Researcher: An arginine on one helix of the target sits among several residues of our antibody Fv. The target is the REM-1 domain of protein kinase C-like 2 from Schizosaccharomyces pombe: MDMIDEAITEVVRKIERERSVIHGALSMKRLTQNQTVHQQLHSNIEESKKSIIYLEERLEKLKLRKNG

The starting binder is: VH: QVQLVQSGAEVKKPGASVKVSCKASGYTFTDYLIHWVRQAPGQGLEWMGYINTSDGETNYHQNFKDRVTMTRDTSISTAYMELSRLRSDDTAVYYCARIPLRGFLFFSLDPWGQGTTVTVSS VL: DIVMSQSPSSLSASVGDRVTITCKSSQSVYDSDLLANGLAWYQQKPGKSPKLLIYWAKILQSGVPDRFSGSGSGTDFTLTISSLQPEDFATYYCQQGLNGWTFGQGTKLEIK

Structure prediction before any mutation:
Amino acid sequence: MDMIDEAITEVVRKIERERSVIHGALSMKRLTQNQTVHQQLHSNIEESKKSIIYLEERLEKLKLRKNG
Amino acid sequence: QVQLVQSGAEVKKPGASVKVSCKASGYTFTDYLIHWVRQAPGQGLEWMGYINTSDGETNYHQNFKDRVTMTRDTSISTAYMELSRLRSDDTAVYYCARIPLRGFLFFSLDPWGQGTTVTVSS
Amino acid sequence: DIVMSQSPSSLSASVGDRVTITCKSSQSVYDSDLLANGLAWYQQKPGKSPKLLIYWAKILQSGVPDRFSGSGSGTDFTLTISSLQPEDFATYYCQQGLNGWTFGQGTKLEIK
Repeated sequence: MDMIDEAITEVVRKIERERSVIHGALSMKRLTQNQTVHQQLHSNIEESKKSIIYLEERLEKLKLRKNG
Repeated sequence: QVQLVQSGAEVKKPGASVKVSCKASGYTFTDYLIHWVRQAPGQGLEWMGYINTSDGETNYHQNFKDRVTMTRDTSISTAYMELSRLRSDDTAVYYCARIPLRGFLFFSLDPWGQGTTVTVSS
Repeated sequence: DIVMSQSPSSLSASVGDRVTITCKSSQSVYDSDLLANGLAWYQQKPGKSPKLLIYWAKILQSGVPDRFSGSGSGTDFTLTISSLQPEDFATYYCQQGLNGWTFGQGTKLEIK
């Protein structure tokens, strides 16, 4: 039980970080008109979105194991 | 420990103004927005607006826009909400609350102050 | 404003019961940029300020017992208490923060 709780906590922290990365990248896009920077930020956002999808699936599986 | 402590209860007559304070401790005050929410007796929660504590910019709900002023004093980590031209239906508990991270990321309010009761009666 | 409608407005239950409260929004509260629902649940006991239970529709706030859980996406959301305890009798609110900030009307959970 302690190990599952620790795993849940870690997955939530990773999700929070990925959403913070996306939020920061979107804010940066509003501050620049450089298309090369926009494309890099878009790529970073898409990678973070893929991570969130995986982490959300991981989180749901951990919740099911904890609750039975 | 993150904490929001509000000023004491107020009794006002119709037409007066009230100014409620909200003192923050346990975190960097200017990194987070402060929201104000009120609750009339026996009623639900009604969002009034927020202040960006770093630059003082505000966003008010349309229902309060012409009567509310939200301010802050960064030197004492305190936010203020002033409501003017009070009516009896402004009788409510007024809460301040913080967004847990910078701005809109969590879409949620934590922690809340203990509330300030404002009673408006003739 | 996005209207948040809770159901039921009140209910009576016994200790040990499974309780389900629903919240419907008039518009989607899903943020496709963050892949997150801007939906929170709060508990409020008489004379006390609200306490955050759930954020992003389904993430349990630290210190909240795991008998509380949240589910749903878009416009339809559910708060579940798996085995009701005496301290859980309170009023529960959903809240969206995606576009403006609005609360449901509340659900009062009373002892049967």

Modeller: That is target R19, numbering sequentially along each chain. Light L34, L35, A36 and W56 and heavy L105 all meet it. Every structure and outcome here is computed, and nothing is measured.

Researcher: Round one makes heavy L101→A, light L35→S and light I59→V. L101 has no lasting contact. L35 has a backbone hydrogen bond to target R19 and rests against K49, I52 and I53, while I59 touches target V12. Is predicted binding better or worse?

Modeller: Far worse, so the start remains the working design. The binder cannot be placed reliably. Serine may be too small and polar for the target's isoleucine patch, but the swaps cannot be separated.

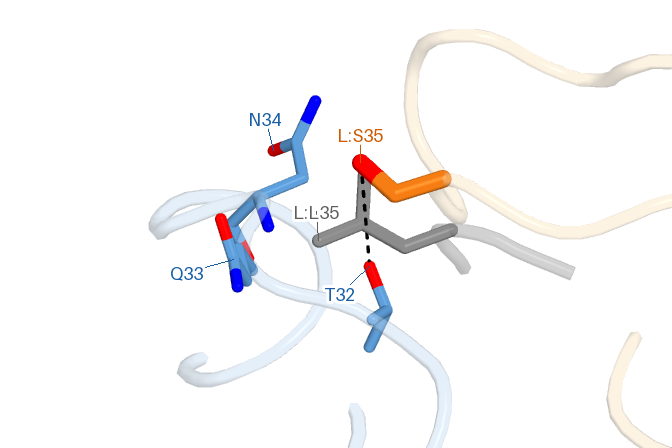
Light L35→S near target T32, Q33 and N34, with the earlier binder overlaid, the old side chain gray, the new orange and the target blue. Here and below, any dashes link polar atoms that lie close in one sampled model; the text goes by what most predictions agree on, which may be fewer bonds.

Researcher: Next come heavy T53→P, P100→K and L105→S. Only L105 contacts the target, at R19 and S20. Does binding go down?

Modeller: No, predicted binding rises sharply, and this becomes the working design. P53 makes no contact, K100 grazes target E16, and S105 brushes target H23. A positive charge near the glutamate might help, as might less bulk beside R19, but such faint contacts hardly explain the gain.

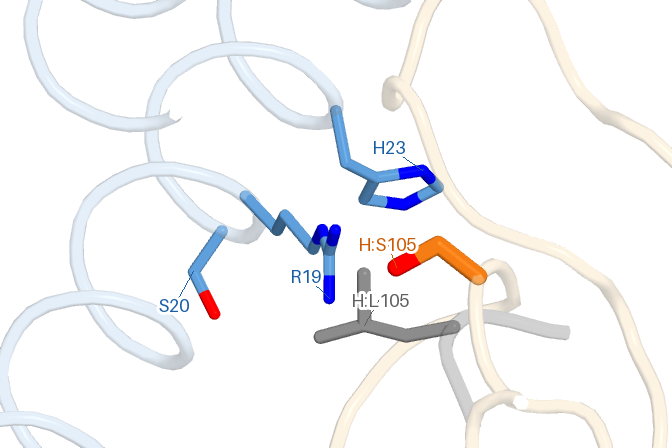
Heavy L105→S with target R19, S20 and H23.

Researcher: Heavy S54→N, heavy S108→A and light V29→I change residues that do not engage the target. True or false: affinity rises?

Modeller: False; predicted affinity stays about level, and the swaps are dropped. The new residues also stay off the target. Heavy G103 gains a backbone hydrogen bond to target H23 and heavy F104 meets target R19, without evident benefit.

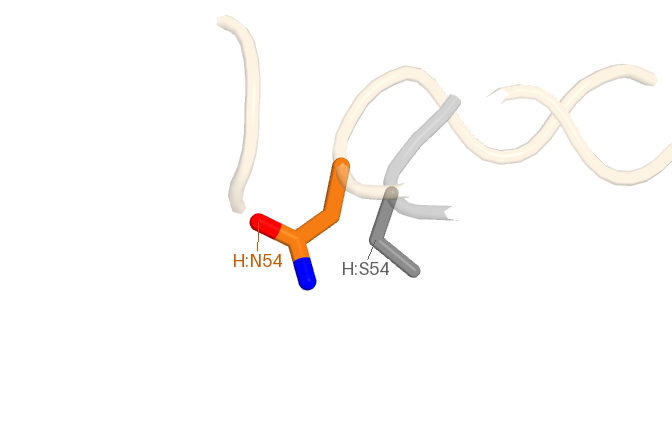
The site of heavy S54→N.

Researcher: Take light L34→Q, L35→Y and W56→D. Both leucines have backbone hydrogen bonds to target R19. L34 lies against target R19 and I22, L35 against K49, I52 and I53, and W56 against E16 and R19. Better or worse than the working design?

Modeller: Worse; modelled binding falls steeply, and none is kept. The new pose is too uncertain to read. Together the swaps probably disrupt the nonpolar surfaces around the arginine's long side chain.

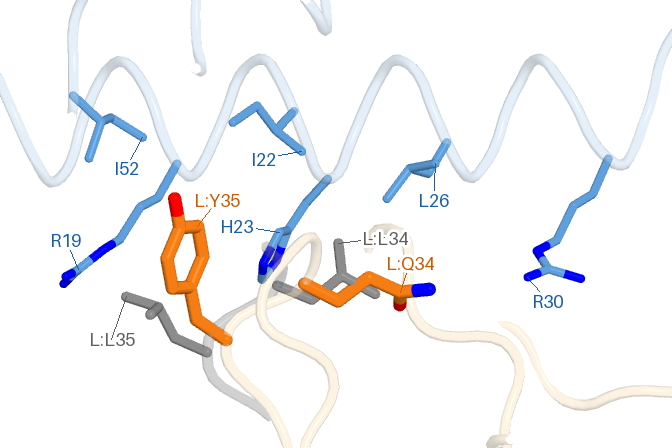
Light L35→Y and L34→Q, with the earlier binder overlaid, beside target R19, I22, H23, L26, R30 and I52.

Researcher: Light K58 has a salt bridge to target E56 and a backbone hydrogen bond to target K63. Does K58→Y weaken binding?

Modeller: No, it is predicted to stay about level, and lysine stays. Tyrosine leans on E56, hydrogen bonds to it and keeps the backbone bond, which may compensate for the lost charge. The heavy G103 and F104 contacts from round three reappear and light W56 reaches target I15, while light D66 stops packing against target K66.

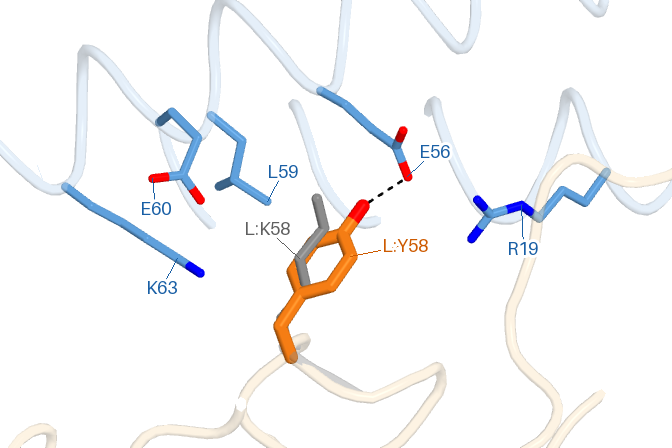
Light K58→Y with target R19, E56, L59, E60 and K63.

Researcher: Now heavy E57→D, heavy G103→L and light L34→Y. E57 is off the interface, G103 skims target H23, and L34 holds target R19 and I22. True or false: these boost affinity?

Modeller: False; predicted affinity drops greatly, so the working design stands. With no dependable pose, the cause is unclear. Replacing glycine could restrict the heavy CDR3 loop, though no swap is isolated.

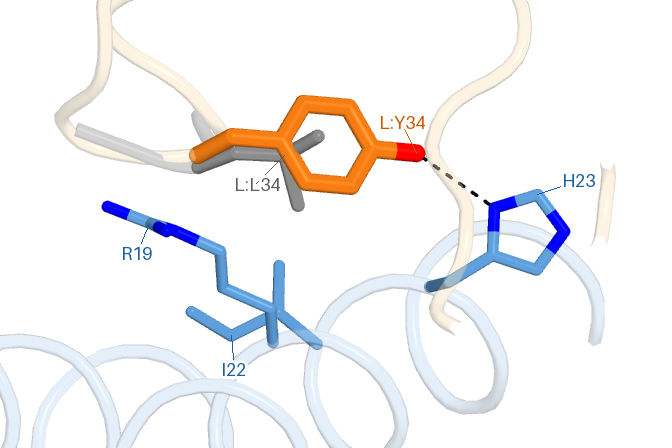
Light L34→Y with target R19, I22 and H23.

Researcher: Light W101, in CDR3, has no persistent target contact. Would W101→I bind better or worse?

Modeller: Better in the prediction, and it joins the working design. Isoleucine makes no contact either, but heavy G103 gains its backbone bond to target H23. A smaller residue may let neighbouring loops settle differently. That bond also appears in level rounds, so it is an incomplete explanation.

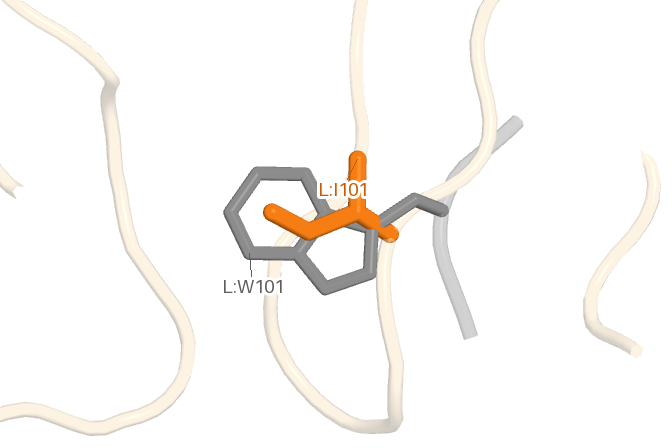
The site of light W101→I.

Researcher: Heavy E57→G, heavy I99→P and light G97→S all replace residues without a hold on the target. Does binding fall?

Modeller: No, computed binding is about the same, and they are not carried forward. None gains a contact. Heavy F104 leaves target S20 and light K58 loses its bridge to target E56, suggesting those contacts are dispensable here.

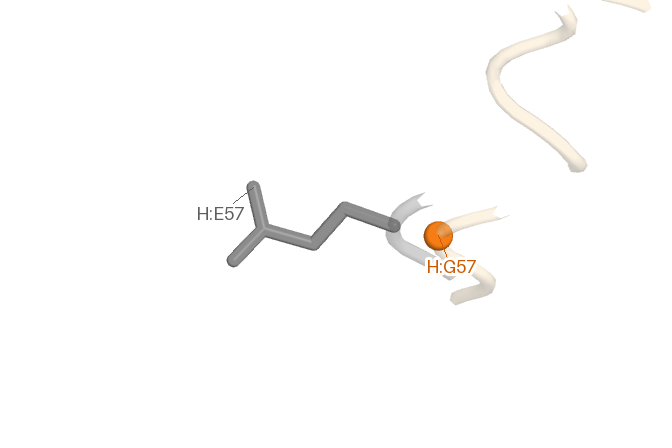
The site of heavy E57→G.

Researcher: True or false: heavy E57→G alone, at that noncontacting CDR2 position, raises affinity?

Modeller: False; expected affinity is roughly unchanged, and glutamate stays. Glycine also misses the target, so this side chain probably matters little.

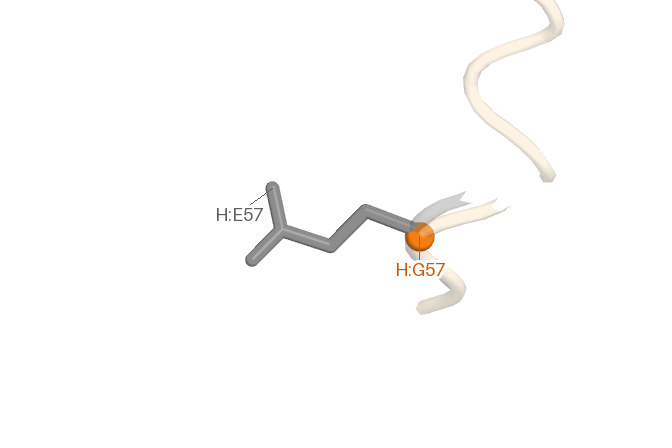
Heavy E57→G in close-up.

Researcher: Consider heavy L33→Y, heavy I34→M and light G38→E, all CDR1 positions lacking stable target contacts. Better or worse?

Modeller: Better; predicted binding improves, and all three enter the working design. They still make no direct contact. Light W56 now reaches target I15, while heavy G103 loses its bond to target H23. The effect may come through support of the binding loops, with no single swap earning the credit.

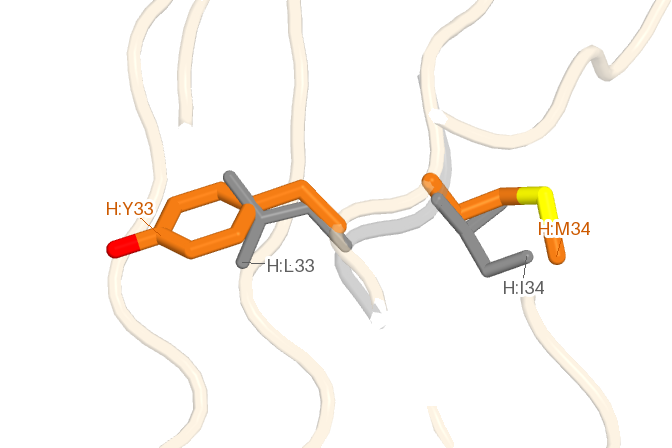
The sites of heavy L33→Y and I34→M.

Researcher: Next are heavy K100→R, light W56→D and light K58→R. K100 grazes target E16, and W56 covers target I15, E16 and R19. K58 bridges to target E56 and E60, with its backbone bond to K63. Does binding go down?

Modeller: Yes, predicted binding drops a long way, and the swaps are discarded. R100 bridges to target E16 and D56 to target R19, and R58 keeps the lysine's bonds. But D56 sits near the like charge of target E16, and R58 near that of target K63. Packing is also lost between heavy L101 and target E16, light A36 and target R19, and light D66 and target K66. The new bridges probably cannot offset repulsion and the missing aromatic ring.

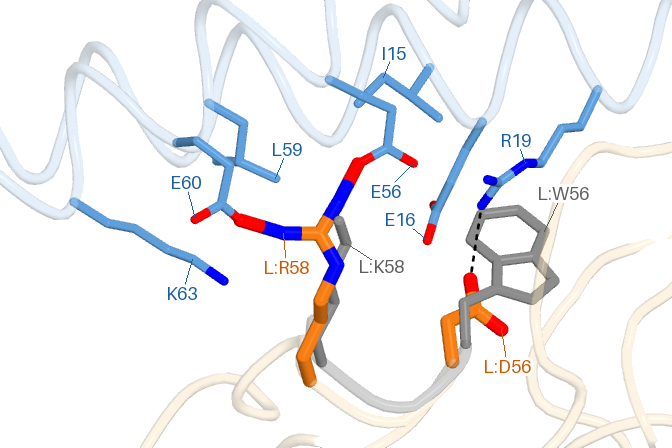
Light K58→R and W56→D with target I15, E16, R19, E56, L59, E60 and K63.

Researcher: Now light D33→W, L35→W and K58→W. D33 touches target L26; L35 meets target R19, K49, I52 and I53; K58 bonds to target E56, E60 and K63. True or false: affinity improves?

Modeller: False; modelled affinity is far lower, and the working design holds. W33 adds target I45, but W35 loses target I52, and W58 trades its salt bridges for packing against target E56 and L59. Heavy K100 gains a bridge to target E16, and light L34 reaches target H23. Poorer fit at the isoleucines and lost charge pairing may outweigh these additions.

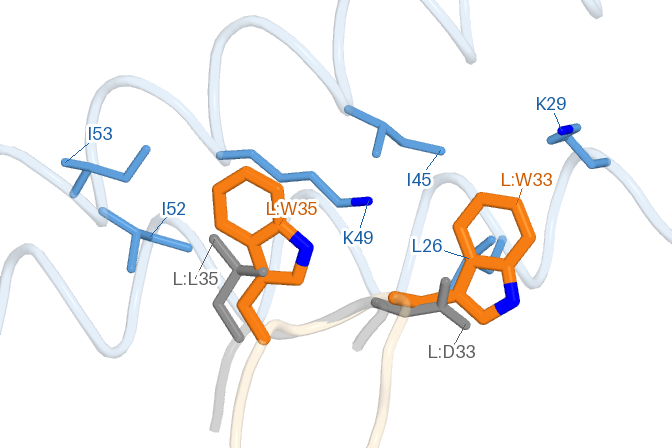
Light L35→W and D33→W with target L26, K29, I45, K49, I52 and I53.

Researcher: What about heavy D55→S, light L34→Y and light L98→Y? Only L34 contacts the target, at R19 and I22. Better or worse?

Modeller: Neither; predicted binding is about the same, so none is adopted. Y34 keeps those contacts, adds target H23 and L26, and hydrogen bonds to H23. Backbone bonds form from heavy G103 to target H23 and light S32 to target K49, and light I59 meets target L59. Tyrosine can evidently fit, so round six's loss may reflect its companion swaps or the earlier background.

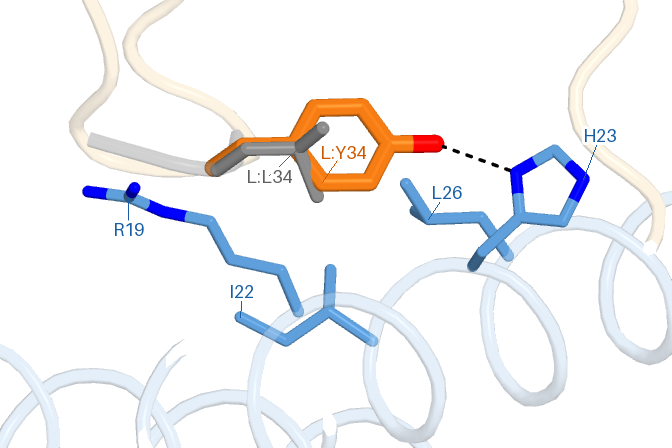
Light L34→Y with target R19, I22, H23 and L26.

Researcher: Light S32 only brushes target K49. Does binding drop after S32→E?

Modeller: No, it stays about level in the prediction, and serine remains. Glutamate also just skims K49, probably too loosely for the opposite charges to help.

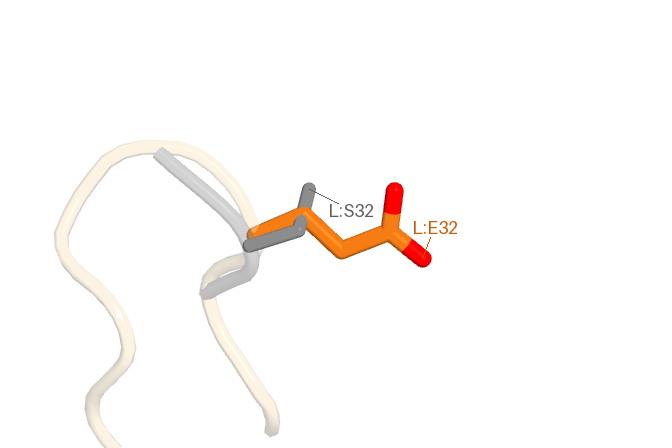
The site of light S32→E.

Researcher: Which design comes out best overall?

Modeller: The one from round ten, carrying heavy L33→Y, I34→M, T53→P, P100→K and L105→S with light G38→E and W101→I. It is predicted to bind far better than the start, with a confidently modelled interface: VH: QVQLVQSGAEVKKPGASVKVSCKASGYTFTDYYMHWVRQAPGQGLEWMGYINPSDGETNYHQNFKDRVTMTRDTSISTAYMELSRLRSDDTAVYYCARIKLRGFSFFSLDPWGQGTTVTVSS VL: DIVMSQSPSSLSASVGDRVTITCKSSQSVYDSDLLANELAWYQQKPGKSPKLLIYWAKILQSGVPDRFSGSGSGTDFTLTISSLQPEDFATYYCQQGLNGITFGQGTKLEIK

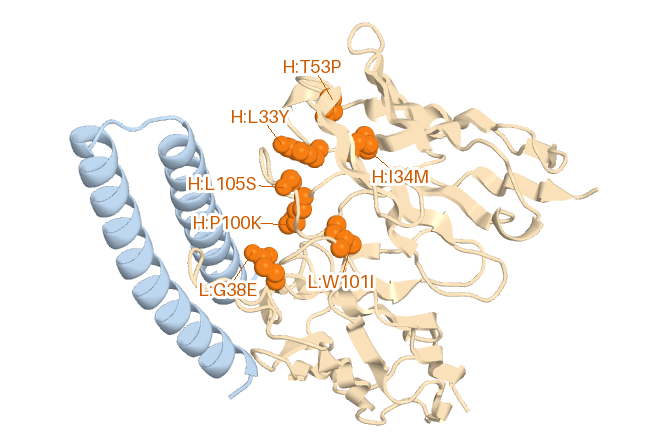
The whole final complex, with the target pale blue, the binder pale orange and side chains changed from the start as orange spheres.

Researcher: So what does this target want from a binder?

Modeller: The predictions favor an interface carried mainly by the light chain. Light L34, L35, A36 and W56 surround target R19 with packing and backbone hydrogen bonds. Light 35 appears to suit a medium aliphatic side chain against target I52 and I53, and light 56 an aromatic one across target I15, E16 and R19. Light 34 can take leucine or, in one setting, tyrosine. Light 58 accepts lysine or tyrosine, both able to bond to target E56.

Around these, light Y55 and heavy L101 meet target E16, and heavy F104 covers target S20 and H23. Light D33, I59 and D66 reach target L26, V12 and K66 respectively.

The predictions disfavor combinations placing serine or a bulky aromatic at light 35, or aspartate at light 56, though none of those swaps appears alone. Extra contacts do not guarantee a gain. The predicted improvements come from keeping the light chain's core contacts and changing residues at the rim or away from the target.